Designing a minibinder for the coat protein of phage ESE017

The target is the coat protein of the single-stranded RNA phage ESE017. Its binding site combines strands with a neighbouring helical stretch, offering hydrophobic side chains bordered by polar and charged ones.

Target sequence: MAIANSSIAIDSTASVTGGTARTVKELVRNNSELNAYIDEGLSFQARKEVAFSVKVPKVSVSAPGGFTQARSTVILKSPKTLANGNRTVNTVSIQLSVDPETTAAEVTTMLNAAAQLLFDSDYSDFWKAQALA

Starting binder, 65 residues in three helices: DDDDGAAGDSADELYRMTLMFFLSFMVQKAKENGTAEETRKYVLSKMDEENKPMFLAMFNEIINQ

Co-folded model of the target and the binder:
């Protein structure tokens, strides 16, 4: 597996693995973090960036199982230029935190539930219009 | 215009990118478990029409790799 040079879809007609997929290009990496951008040919100020970070469990006397949770975080940032010319940044932040005793099957179940919250049309207004109805 | 609330909107792009991020994981696990066709049918039964072409393209790409 390699996050660098992976692909992510950035328009309505493409998937991560097909169509108009864009390459994830690594900027900087250490043992716990990988910062990258999505290669669309845009300037530094306009390009989307994605930051991956992980936290491995550590021994903890206060943790229920004796170890802190394993954590995976991805932050996706998308710059936007407003009509008045000023810039802002739209952000999606995704975090999975699980006890080290959590099985791969349990993680898959949790992530499949998260996918349903995104793809089910019952939640479209929540995501697109910030409506709880 | 197509700012905020339209398909070319930065927020809408982020939603679709996030959706595809999770869906590709779900489809990959379904392929590994032999449940890919069941998963395809379920996703299509719940998904907005506008997202179906993108999902199907991703689904077929994953299945054929």

Every structure and every statement about binding here comes from computation, not from experiment. Each mutant is made from, and compared with, the best design so far, called the baseline. All mutations are in the binder.

Q: What does M26Y, in the first helix, do?

A: The mutant is predicted to bind more tightly and becomes the baseline. Methionine lies against target N112 and F119, while tyrosine also reaches A115 and Q116. Its broad ring probably covers more of the target helix. Elsewhere, binder S10 loses a hydrogen bond to target S78.

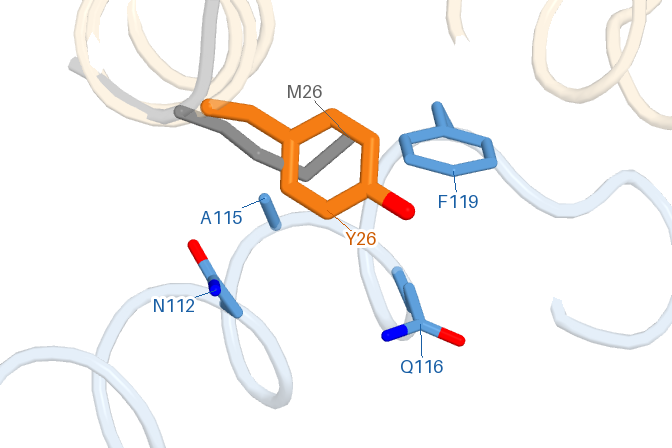
M26Y beside target N112, A115, Q116 and F119, with the old side chain gray, the new one orange and target residues blue. Only one of the repeated predictions is pictured each time, with dashes for its possible hydrogen bonds; the description keeps to bonds found in a majority of the models.

Q: What about Y26F at the same position?

A: This is expected to be a far weaker binder, and Y26 stays. No reliable complex emerges. Phenylalanine lacks only the hydroxyl, which may suit the polar target residues N112 and Q116. Yet Y26 shows no hydrogen bond, and methionine manages without a hydroxyl, so the contacts do not explain the size of the drop.

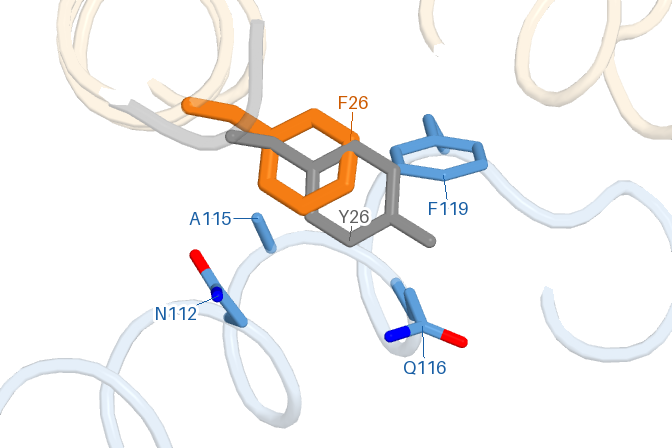
Y26F with target N112, A115, Q116 and F119.

Q: How does E50M, in the third helix, fare?

A: It is predicted to be strongly deleterious and is dropped. Glutamate forms a salt bridge with target K128, whereas the mutant cannot be placed with confidence. Methionine is similar in length but uncharged, suggesting that charge matters here.

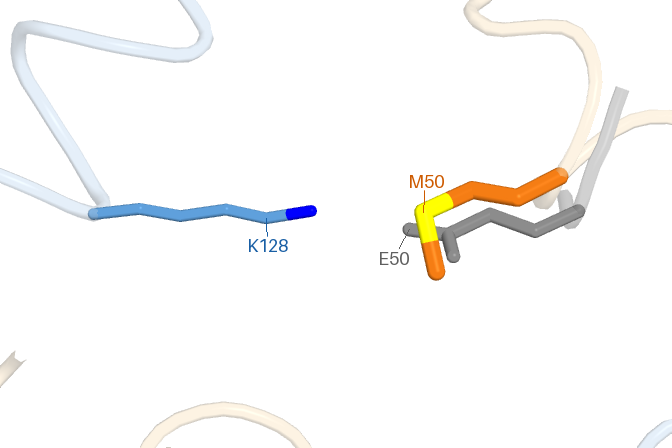
E50M with target K128.

Q: What happens with R16K, L19F and D48T together?

A: The mutant is predicted to bind far more weakly, with no dependable binding arrangement, and is discarded. In the baseline, R16 grazes target D11, L19 rests on target L118 and F119, and the loop residue D48 touches target S121 and hydrogen bonds to S124. A bulkier ring or a shorter polar side chain could disturb these contacts, but no mutation can be blamed individually.

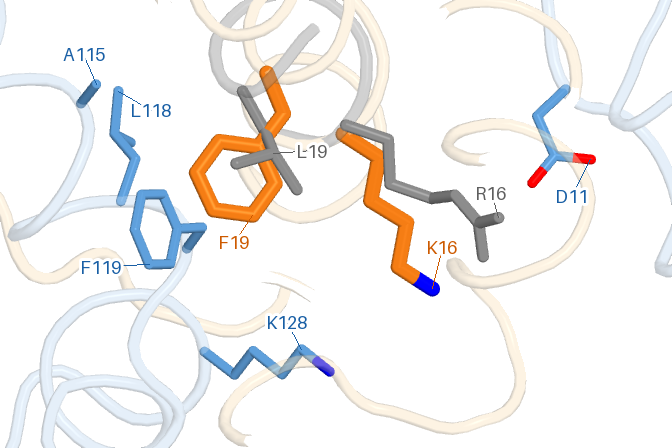
L19F and R16K laid onto the earlier design's pose, near target D11, L118 and F119.

Q: And the combination of S10N, Y26F and D48T?

A: A much weaker binder is expected, so the baseline stands. The placement is again uncertain. Y26F is enough for such a result alone, so we learn little about replacing S10, which hydrogen bonds to target N90, or D48, which bonds to target S124.

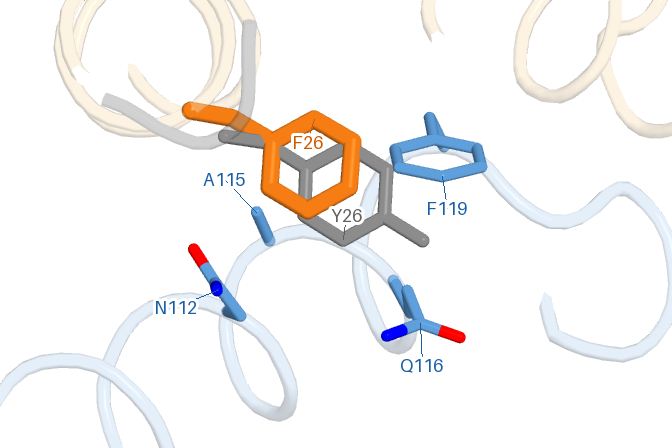
Y26F with target N112, A115, Q116 and F119.

Q: What is the effect of M17I, in the first helix?

A: It is predicted to be beneficial and is carried forward. Isoleucine keeps methionine's contacts with target I10, K48 and L76, though not I8 in this model. With no new partner to explain the gain, one possibility is that a stiffer, branched side chain sits more snugly against the strands.

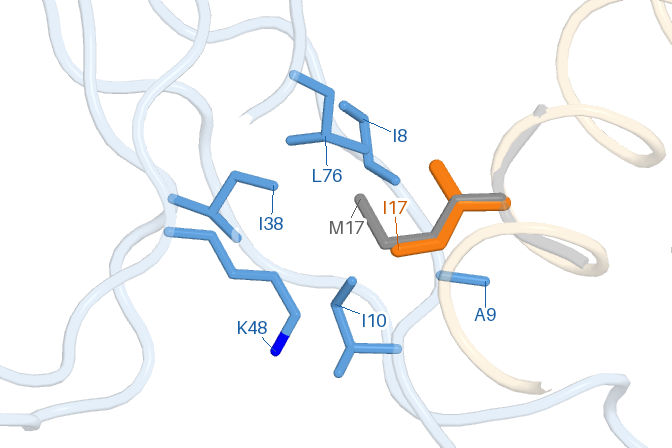
M17I among target I8, I10, K48 and L76.

Q: How do I17M, Q28R and D48E perform together?

A: Binding is predicted to be much weaker, and none is kept. M17 touches the same residues as I17, position 28 stays clear of the target, and E48 adds a salt bridge to target K128. Elsewhere, binder F21 meets target F52, while binder L14 and M47 lose target L76 and F119, respectively. Undoing M17I plausibly contributes, but the causes cannot be separated.

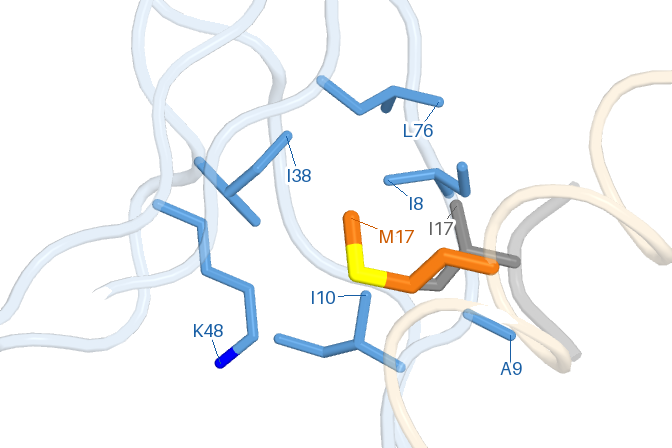
I17M among target I8, I10, K48 and L76.

Q: What comes of F25Y, E38Q and D48E?

A: The set is predicted to be neutral, leaving the baseline unchanged. In the first helix, Y25 keeps phenylalanine's contacts with target T108 and L111 and adds a hydrogen bond to T108. E48 again pairs with target K128, and position 38 makes no lasting contact. Extra polar bonds evidently need not yield a net gain.

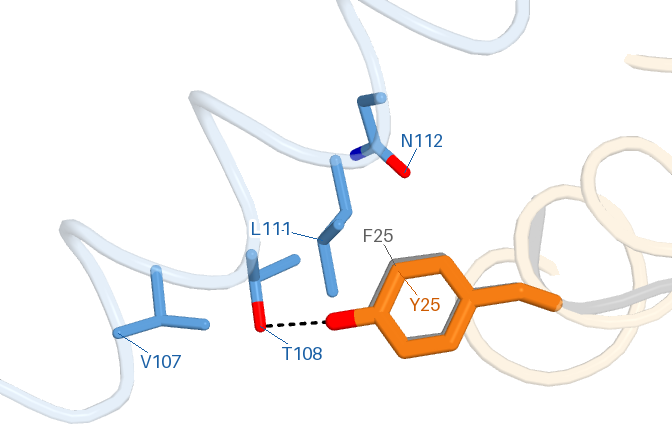
F25Y beside target T108 and L111.

Q: What does Y42D do in the second helix?

A: This mutant is expected to be a far weaker binder and is set aside. Tyrosine hydrogen bonds to target Q116 and leans against Q116 and F119. With aspartate, no trustworthy complex forms in the model, probably because a short, charged side chain cannot replace the ring against F119.

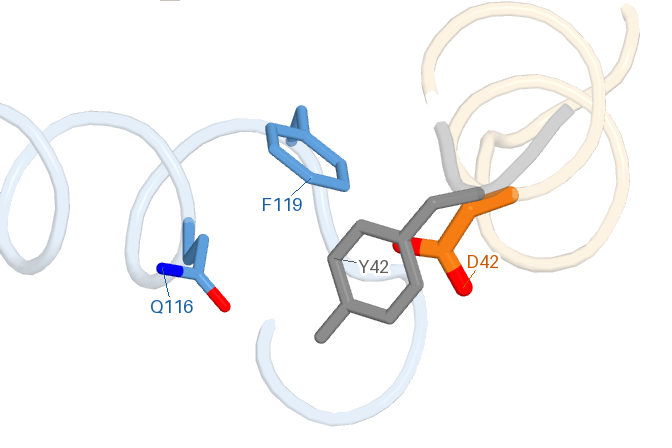
Y42D with target Q116 and F119.

Q: What about F21A, F25Y and K29Q, all in the first helix?

A: Together they are predicted to bind more tightly, and all three enter the baseline. F21 only brushes target I94, and alanine gives up that contact. Y25 again hydrogen bonds to target T108, while Q29 touches T108 as lysine did. Since F25Y also appears in a neutral mutant, its bond cannot simply take the credit; shedding bulk at 21 or charge at 29 may contribute.

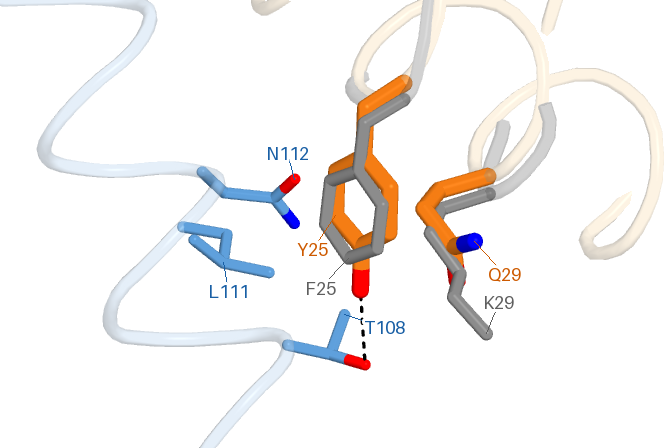
F25Y and K29Q near target T108, L111 and N112.

Q: Does K46R, in the second helix, change anything?

A: It is predicted to be neutral, and K46 stays. Arginine keeps the backbone hydrogen bonds to target S121 and adds salt bridges to D120 and D122. However, it leaves target F119, and binder Y42 loses its packing against target Q116. Gains and losses may cancel.

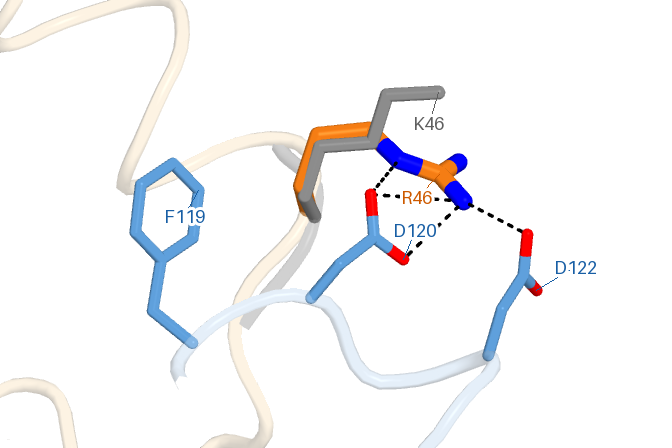
K46R with target F119, D120 and D122.

Q: How do A6F, Q29L and P53N fare?

A: The mutant is predicted to bind more weakly and is not kept. The backbone hydrogen bond from A6 to target K80 disappears, with F6 merely skimming target Q130. L29 still touches target T108, and N53 loses proline's faint contact with target S15. Binder S10 also loses its bond to target N90, and Y25 its packing against T108. Both ends of the first helix seem to loosen, though no single cause is isolated.

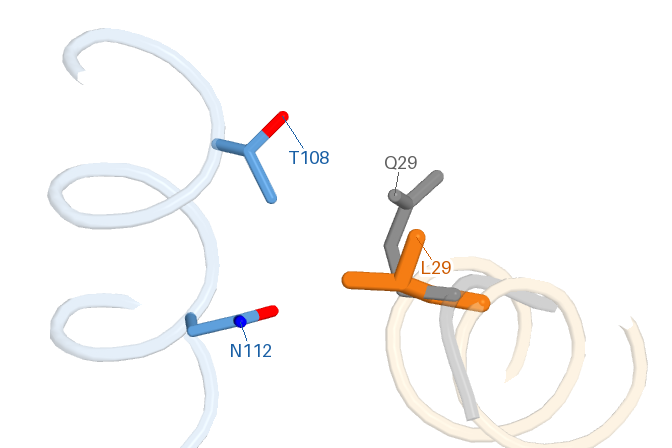
Q29L near target T108 and N112.

Q: What follows from L14Q, in the first helix?

A: It is predicted to be severely deleterious, so L14 remains. Leucine nestles among target L76, S78, N90, T91 and V92, whereas the glutamine mutant has no convincing placement. Burying a polar amide against L76 and V92 is probably costly.

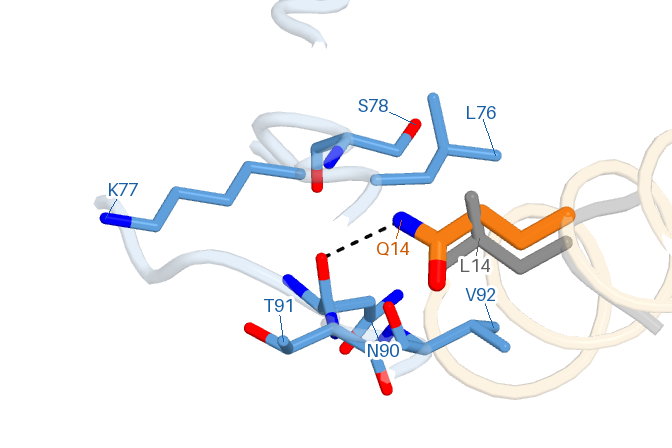
L14Q with target L76, S78, N90, T91 and V92.

Q: What happens with E13G, Y42E and M47Q?

A: A far weaker binder is expected, its position on the target is unresolved, and the baseline holds. E13 forms a salt bridge with target K48, despite lying near the like-charged target E40, while Y42 and the loop residue M47 both cover target F119. Y42E resembles Y42D and could suffice, but glycine may also destabilize the first helix, and glutamine is more polar than methionine.

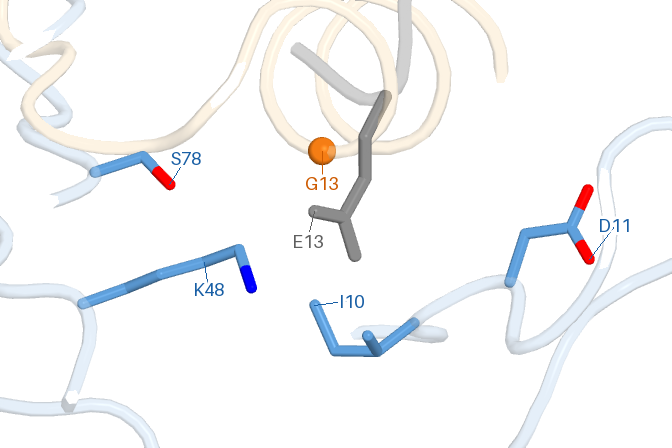
E13G laid onto the earlier design's pose, near target I10, D11, K48 and S78.

Q: What does Y15F do in the first helix?

A: Weaker binding is predicted, and tyrosine is retained. Both rings lie against target L118, W127 and K128, but only tyrosine hydrogen bonds to the L118 backbone. That lost bond is the likely reason.

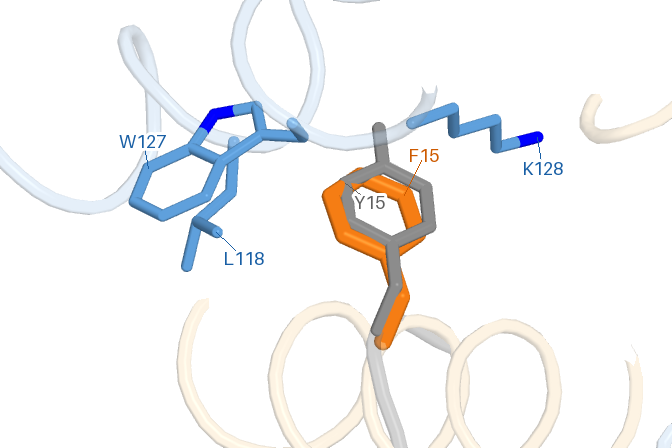
Y15F with target L118, W127 and K128.

Q: And P53L, in the third helix?

A: It is predicted to be neutral and is not adopted. Proline just reaches target S15, and leucine just reaches V16, suggesting that this position is peripheral.

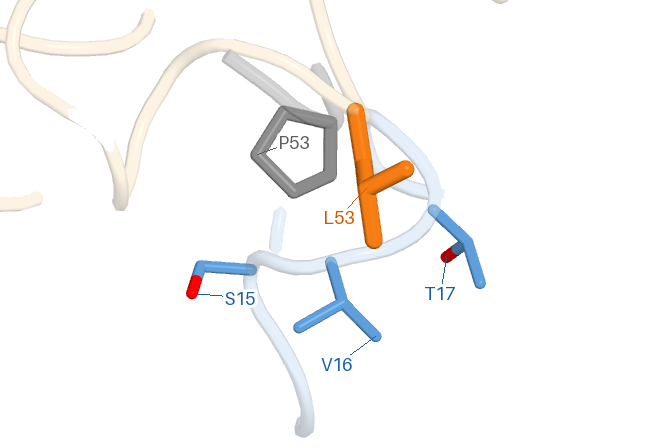
P53L near target S15, V16 and T17.

The best design carries M17I, F21A, F25Y, Y26 in place of M26, and K29Q, and is predicted to bind far more tightly than the start, with a confidently modelled interface.

Final sequence: DDDDGAAGDSADELYRITLMAFLSYYVQQAKENGTAEETRKYVLSKMDEENKPMFLAMFNEIINQ

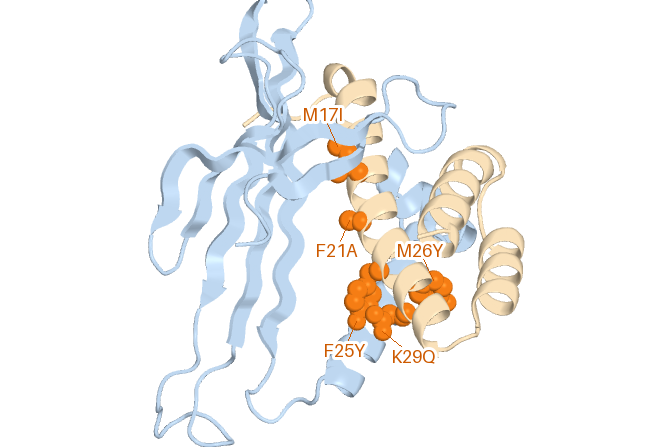
The final complex, with the target pale blue, the binder pale orange and the side chains that differ from the start as orange spheres.

The predictions favor a first helix that lays hydrophobic side chains across both parts of the site. Binder L14 and I17 cover the strands around target L76, while L19, F22 and L23, not tested singly, meet the helix around target L118 and F119. Tyrosine is favored at binder position 15, bonding to the target backbone, and at 26 and 42, beside target Q116 and F119. A21, Y25 and Q29 are favored as a set.

At the rim, the predictions support keeping binder E50 opposite target K128 and, less directly, E13 opposite target K48. They argue against glutamine at 14, an acid at 42, and phenylalanine at 15 or 26. Additional salt bridges from binder 46 or 48 bring no evident predicted gain.